# Interface mutations in a nanobody designed against CDP-4-dehydro-6-deoxyglucose reductase

The target was CDP-4-dehydro-6-deoxyglucose reductase from Bacillales, possibly a single domain of the enzyme, and the binder was a 121-residue nanobody. All structures and binding effects described here were computed, not measured.

Target sequence: MYKVKVLNQNGIQQELVCKDNQTLLDAANIQGVTINYACKGGGCGLCKIKVNEGSYERGKSSKAVLPDSEREQDYTLACKTFPKSDMQVLV

Starting nanobody: QLQLVESGGGLVQAGGSMRLSCAASGTFEILVMGWHRQAPGKQRELVARIFDGIITYDDSVKGRFTISRDNTKNTVYLQMNSLKVEDTAVYYCAAIVRVRRGGKRDGEFYWGQGTQVTVSS

Backbone model:
Amino acid sequence: MYKVKVLNQNGIQQELVCKDNQTLLDAANIQGVTINYACKGGGCGLCKIKVNEGSYERGKSSKAVLPDSEREQDYTLACKTFPKSDMQVLV
Amino acid sequence: QLQLVESGGGLVQAGGSMRLSCAASGTFEILVMGWHRQAPGKQRELVARIFDGIITYDDSVKGRFTISRDNTKNTVYLQMNSLKVEDTAVYYCAAIVRVRRGGKRDGEFYWGQGTQVTVSS
Repeated sequence: MYKVKVLNQNGIQQELVCKDNQTLLDAANIQGVTINYACKGGGCGLCKIKVNEGSYERGKSSKAVLPDSEREQDYTLACKTFPKSDMQVLV
Repeated sequence: QLQLVESGGGLVQAGGSMRLSCAASGTFEILVMGWHRQAPGKQRELVARIFDGIITYDDSVKGRFTISRDNTKNTVYLQMNSLKVEDTAVYYCAAIVRVRRGGKRDGEFYWGQGTQVTVSS
């Protein structure tokens, strides 16, 4: 299990624990940590976040939703991202 | 330590315009800059932010407020046009900076001290 720090744009930081086979969004939902501020329109396809520190693996997502330029800047979708270390994400 | 210095607040008549500025002191990698506001009796809420070139506005200010950033000066601006009485609030500059601790990155959030904007009818 990895610790994931979730820092939002209001300066609130919450901490969750996430298995390496569990998405960040699923872990956040189970533990009552809000990621929805980074997602508009509902559903997992719009939960774009930025990884500031740590290692992760992306599941499949289209380049239209998550272009290479954003992937290079460590943007990812919370519903398609699995931790590989302790992390900090910006939402 | 990062210090955010706000300027530009004050009193303005409804329908008027005002420009807020916030300069970040020091040599920091700034990931996010933005403005929040707190109206009397309400919680502080996001007004506008710039995050890696992506600009977000609260719906109540879209079309009236414009956020911009001068990265060479680490300064963020908020141009407020067509001001309404409900825009009356303390406006806070906010930033998330990247720091390095023990070889790892950490994001740290900072508030400015706030500047009062009062819109009279």

Numbering runs sequentially along each chain and follows no antibody scheme. The target site combined the strand residues Lys5, Leu7, Gly11, Lys50, Asn52, Glu53, Tyr75, Gln88 and Leu90 with a loop bearing Gln9 and Asn10. Each step mutated the template, meaning the best nanobody so far, and was judged against it.

## 1. Phe109→Tyr

Phe109, in the nanobody's CDR3, lay against target Gln9, Asn10 and Gly11. The predicted verdict on Phe109→Tyr was strongly destabilizing for binding. No reliable complex emerged, so new contacts could not be assigned. Tyrosine adds only a hydroxyl, which suggested little tolerance here for extra length or polarity.

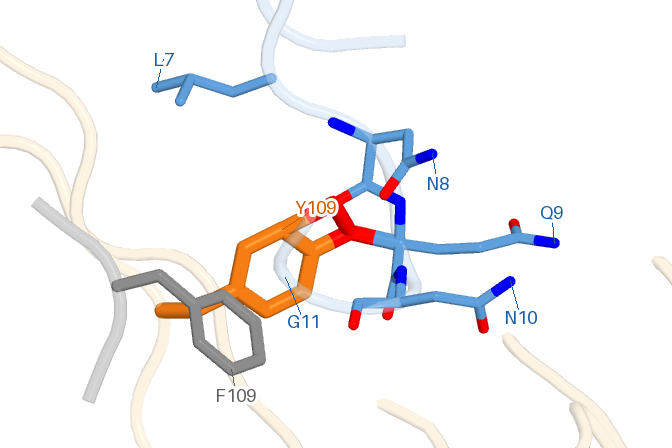
Phe109→Tyr, with the old side chain in gray, the new one in orange and target residues Leu7 to Gly11 in blue. The close-ups each come from a single predicted structure, whose polar contacts are dashed; the text counts only contacts that most of the models share.

## 2. Phe109→His

Phe109→His placed a smaller, more polar ring at the position facing target Gln9 to Gly11. Taken on its own, it appeared to disfavor predicted binding heavily. The nanobody could not be positioned with confidence, implying that aromatic character alone was insufficient.

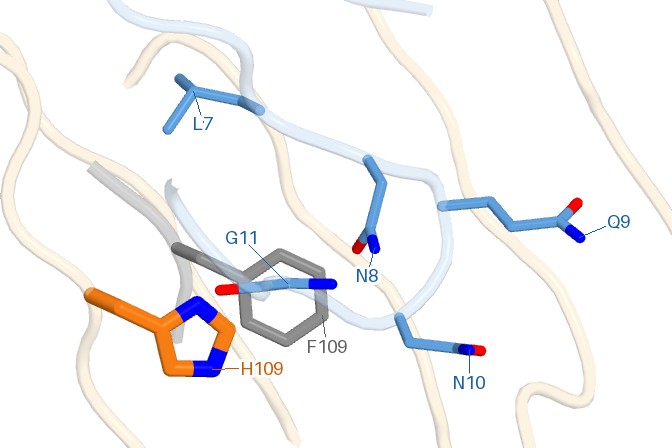
Phe109→His beside target Gln9, Asn10 and Gly11.

## 3. Asp106→Asn

Asp106 in CDR3 formed a salt bridge with target Lys5 and a hydrogen bond with target Gln88. Per the model, binding after Asp106→Asn moved sharply downward relative to the template. The binding geometry became uncertain. Asparagine keeps roughly the shape of aspartate without its charge, so the lost attraction to Lys5 was the likely cause.

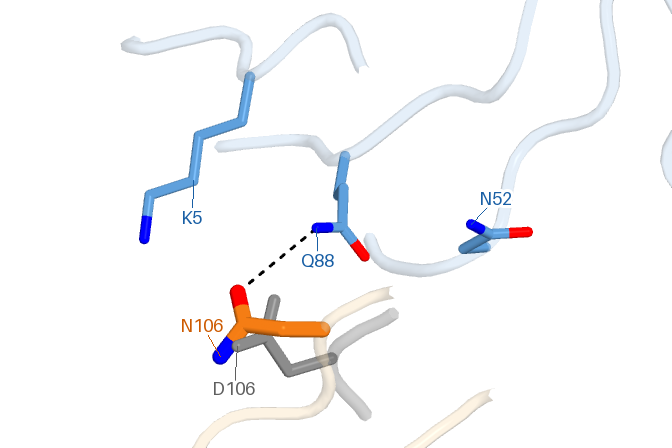
Asp106→Asn with target Lys5, Asn52 and Gln88.

## 4. Phe109→Met

Phe109→Met exchanged the ring resting on target Gln9 to Gly11 for a flexible hydrophobic chain. Here the mutation greatly lowered predicted binding. It gave no dependable pose, perhaps because methionine cannot offer a flat, rigid face to this stretch of the target.

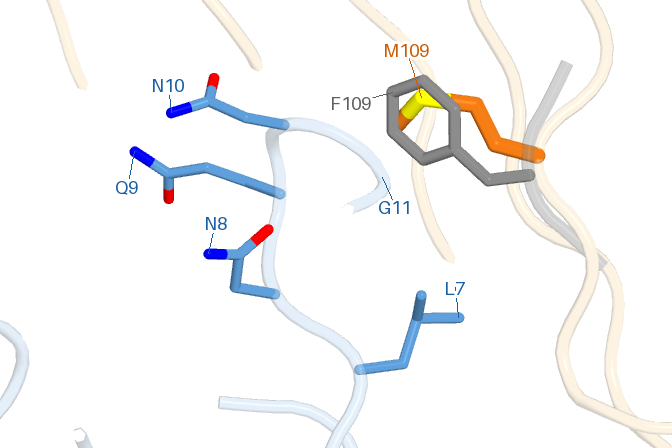
Phe109→Met next to the target segment from Leu7 to Gly11.

## 5. Arg49→Leu

Arg49 in CDR2 leaned on target Gln9. Arg49→Leu was computed to be severely destabilizing for binding. The variant had no trustworthy placement on the target. A purely nonpolar side chain may have been a poor neighbor for the glutamine amide.

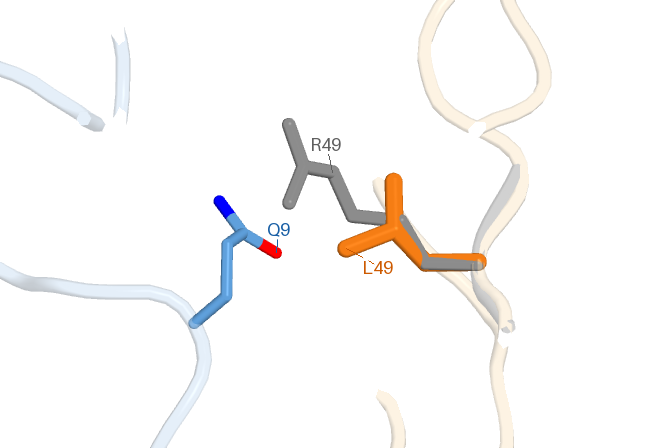
Arg49→Leu, overlaid on the template's pose, near target Gln9.

## 6. Leu31→Tyr

Leu31 in CDR1 made a hydrophobic contact with target Leu90. In isolation, Leu31→Tyr appeared to weigh heavily against modelled binding. No convincing arrangement of the two proteins resulted, possibly because the bulky ring did not fit. The starting design remained the template.

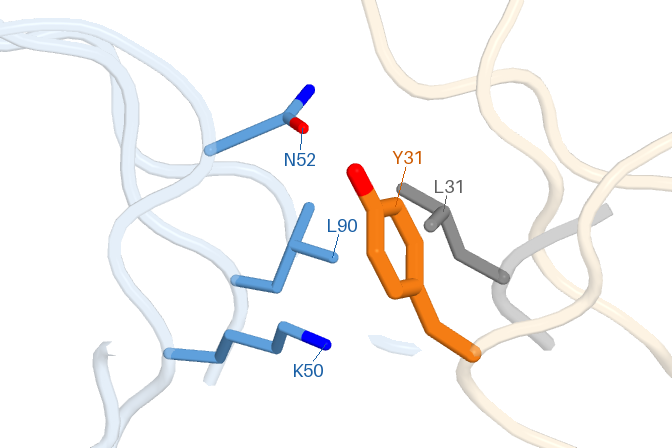
Leu31→Tyr with target Lys50, Asn52 and Leu90.

## 7. Gly107→Leu

Gly107 in CDR3 met the target only through a backbone hydrogen bond to Gln88. After Gly107→Leu, modelled binding moved upward, and the variant became the template.

Leu107 kept that bond and added side-chain packing against target Leu7, Asn52 and Gln88. Nearby, binder Arg105 came to rest on target Asn52, and binder Asp106 gained a backbone hydrogen bond to the same residue, although binder Leu31 lost contact with target Leu90. Leucine probably covered a partly hydrophobic surface that glycine had left open, seating the loop more closely.

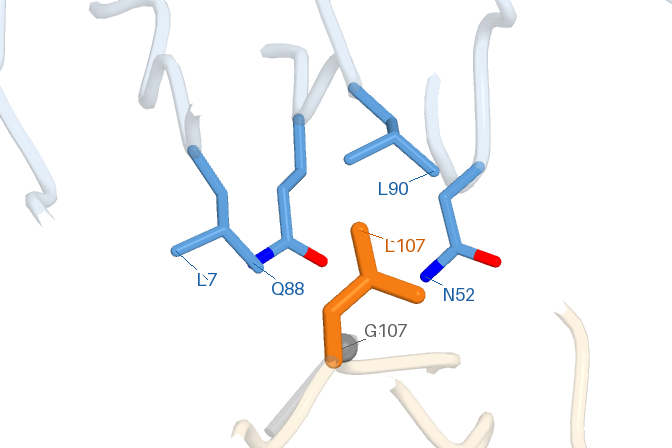
Gly107→Leu among target Leu7, Asn52, Gln88 and Leu90.

## 8. Lys104→Asn

Lys104 in CDR3 lay alongside target Glu53. Here Lys104→Asn lowered predicted binding and was not retained. The shorter asparagine only grazed Glu53. Binder Arg105 gained a salt bridge to that glutamate, but the backbone hydrogen bond between binder Asp106 and target Asn52 disappeared. Lysine's reach and positive charge probably suited the acidic neighbor better.

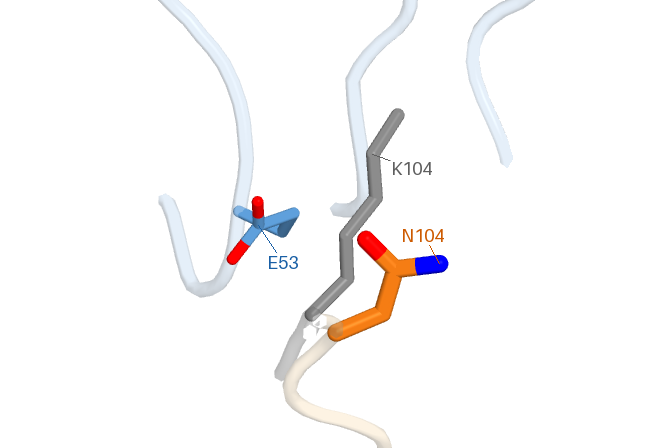
Lys104→Asn beside target Glu53.

## 9. Arg49→Thr

Arg49→Thr replaced the long, charged side chain touching target Gln9 with a short, polar one. The computed verdict was stabilizing for binding, and the mutation joined Leu107 in the template.

Thr49 formed a hydrogen bond with Gln9, and binder Leu31 regained contact with target Leu90. Given the result with leucine at position 49, removing arginine was unlikely to be the whole explanation. A compact hydrogen-bonding partner for the amide seemed to matter.

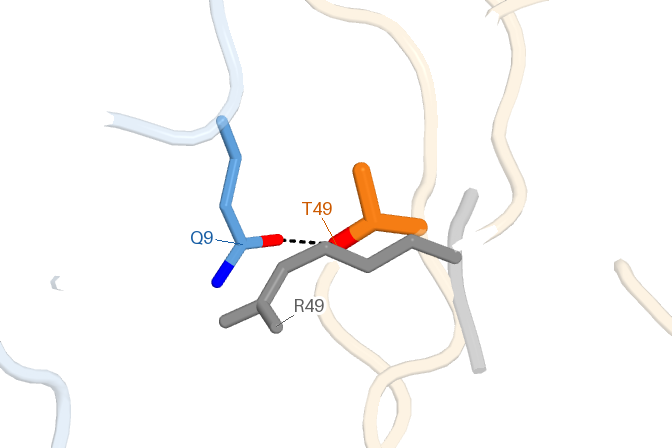
Arg49→Thr beside target Gln9.

## 10. Asp52→Asn

In the template, the nanobody's Asp52 in CDR2 sat against target Tyr75 and hydrogen-bonded to it. Taken alone, Asp52→Asn appeared to disfavor predicted binding, so aspartate stayed.

The new asparagine still touched Tyr75, but its hydrogen bond went to target Glu70. Binder Leu31, Val32 and Phe51 gained contacts with target Lys50, Leu90 and Gln9, respectively. However, hydrogen bonds from binder His36 to target Asn10 and from the binder's Leu107 backbone to target Gln88 were lost, as was the contact of binder Lys104 with target Glu53. Removing the charge may have shifted the whole nanobody into a less favorable position.

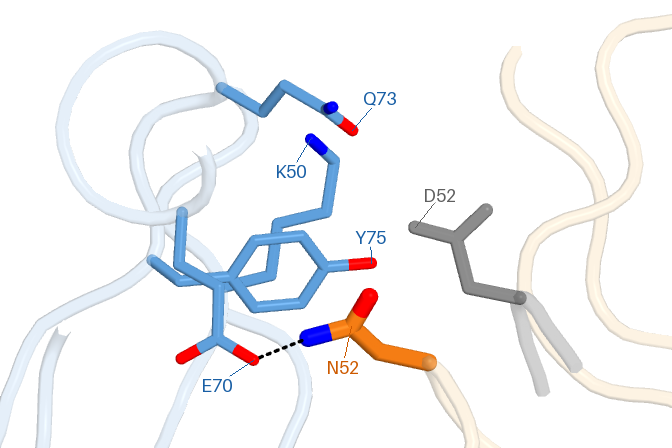
Binder Asp52→Asn with target Lys50, Glu70, Gln73 and Tyr75.

## 11. Phe109→Ser

Binder Phe109 now covered target Asn10 and Gly11. Per the model, binding after Phe109→Ser moved far below that of the template. The complex could not be modelled reliably. Serine removes nearly all the packing surface, and together with the earlier replacements it pointed to a need for a flat, nonpolar ring.

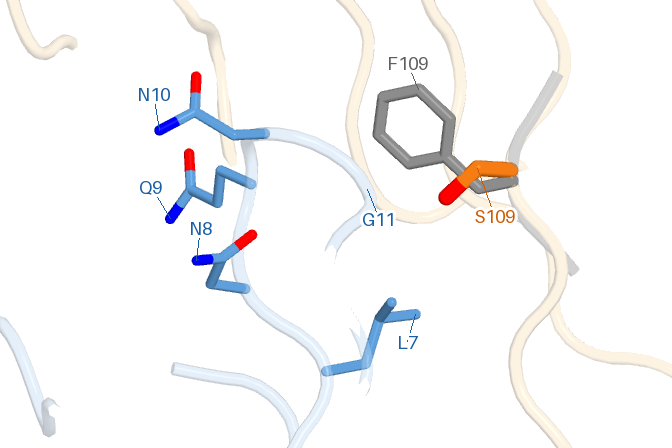
Phe109→Ser, overlaid on the template's pose, near target Leu7 to Gly11.

## 12. Arg105→Gln

Arg105 in CDR3 rested on target Asn52. Here Arg105→Gln reduced expected binding by a wide margin. No well-defined pose was available for inspection. Arginine's length and its positive charge near target Glu53 may both have helped to hold the loop in place.

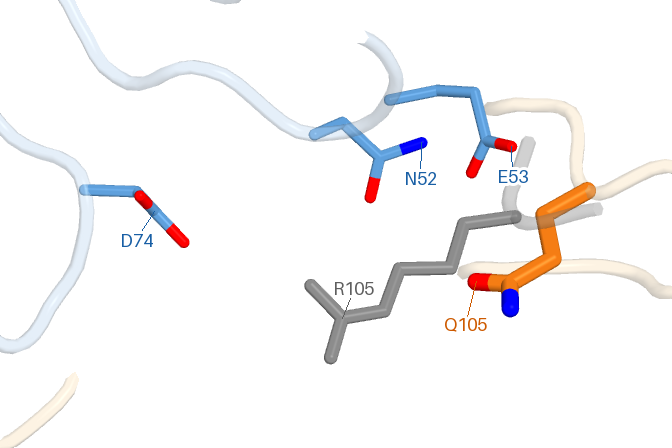
Arg105→Gln with target Asn52, Glu53 and Asp74.

## 13. Phe51→Met

Phe51 in CDR2 pressed against target Lys50, Tyr75 and Leu90. Phe51→Met was predicted to be stabilizing for binding and was carried forward with Thr49 and Leu107.

Met51 kept the contacts with Tyr75 and Leu90 and gave up the one with Lys50. The contacts alone did not explain the gain, though a flexible side chain may have fitted this hydrophobic patch more easily than a rigid ring.

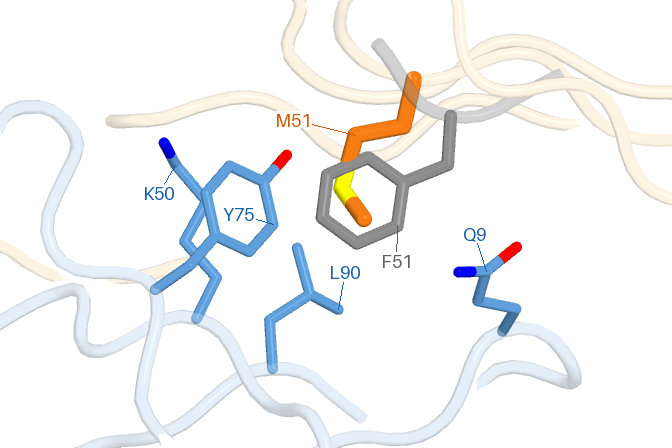
Phe51→Met among target Gln9, Lys50, Tyr75 and Leu90.

## 14. Leu31→Phe

In this template, binder Leu31 only brushed target Asn52 and Leu90. By itself, Leu31→Phe appeared strongly unfavorable for computed binding. The ring did lie against target Lys50 and Leu90, and binder Arg98 was no longer close to the like-charged Lys50, so the contacts offered no clear reason for the loss. The similar result with tyrosine suggested that aromatic bulk was poorly accommodated here.

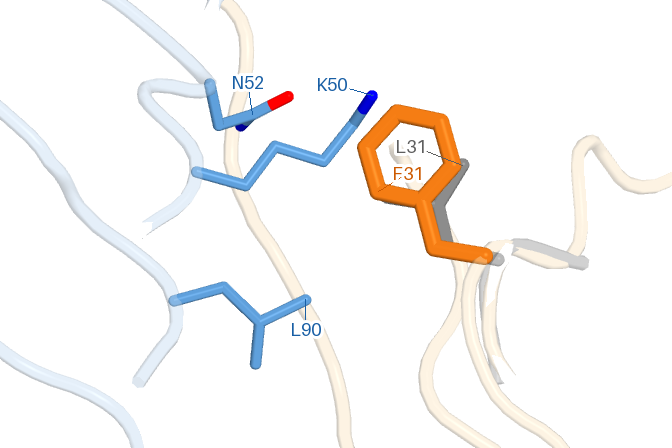
Leu31→Phe with target Lys50, Asn52 and Leu90.

## 15. Arg98→Lys

Arg98 in CDR3 hydrogen-bonded to target Asn52 while lying near the positive charge of target Lys50. After Arg98→Lys, modelled binding moved steeply downward. Lys98 scarcely reached target Asn52, and binder Lys104 lost contact with target Glu53. Since the charge was preserved, arginine's reach and hydrogen-bonding guanidinium group were probably what counted.

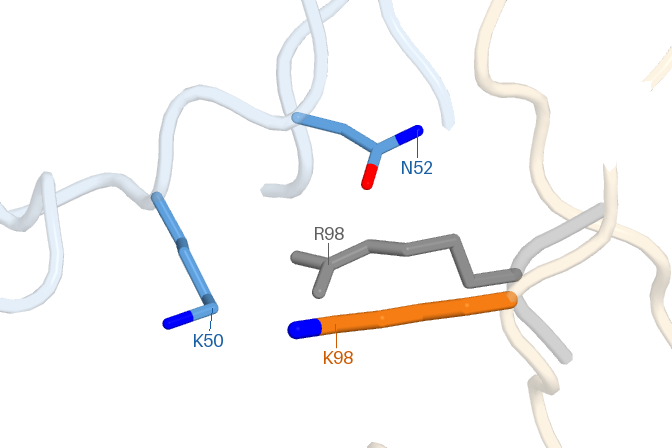
Arg98→Lys near target Lys50 and Asn52.

## 16. Arg98→Tyr

Arg98→Tyr put an uncharged ring in place of the arginine that bonded to target Asn52 near target Lys50. Here the mutation lowered predicted binding substantially, and the template was kept.

Tyr98 touched target Asn52 without hydrogen-bonding to it. Binder Arg105 gained hydrogen bonds to that asparagine but lost its packing against both it and target Glu53, and binder Lys104 also parted from Glu53. Any relief of charge repulsion apparently failed to offset the loss of Arg98's bond and the rearranged loop contacts.

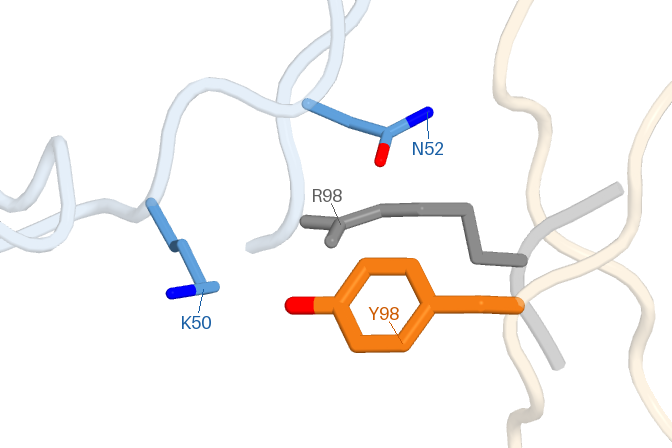
Arg98→Tyr near target Lys50 and Asn52.

## Final design and target preferences

The best design was Arg49→Thr/Phe51→Met/Gly107→Leu. It was predicted to bind far better than the starting nanobody, and its interface was modelled with confidence.

Final nanobody: QLQLVESGGGLVQAGGSMRLSCAASGTFEILVMGWHRQAPGKQRELVATIMDGIITYDDSVKGRFTISRDNTKNTVYLQMNSLKVEDTAVYYCAAIVRVRRGGKRDLEFYWGQGTQVTVSS

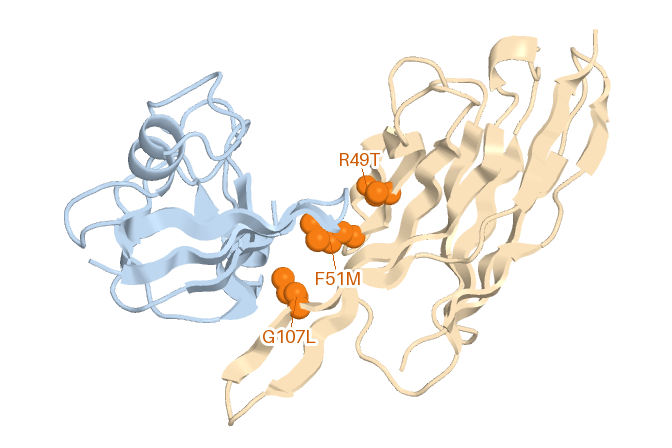
The final complex, with the target in pale blue, the nanobody in pale orange and the side chains of Arg49→Thr/Phe51→Met/Gly107→Leu as orange spheres.

On the target's strands, the predictions favored nonaromatic hydrophobic side chains: binder Leu107 joined Ile96 on target Leu7, and binder Met51 lay on target Tyr75 and Leu90. Around the target's Gln9 to Gly11, they favored a small hydrogen-bonding residue at binder position 49 and phenylalanine at 109. Framework His36 also formed hydrogen bonds there, but was never varied.

The predictions also favored keeping the charged residues around these patches. Binder Asp106 paired with target Lys5, binder Asp52 with target Lys50 and Tyr75, and binder Arg98 with target Asn52, while binder Lys104 and Arg105 lay along target Glu53. The changes to avoid, as modelled, were neutral replacements at those positions, lysine at binder position 98, aromatic rings at 31, leucine at 49, and even close substitutes for Phe109.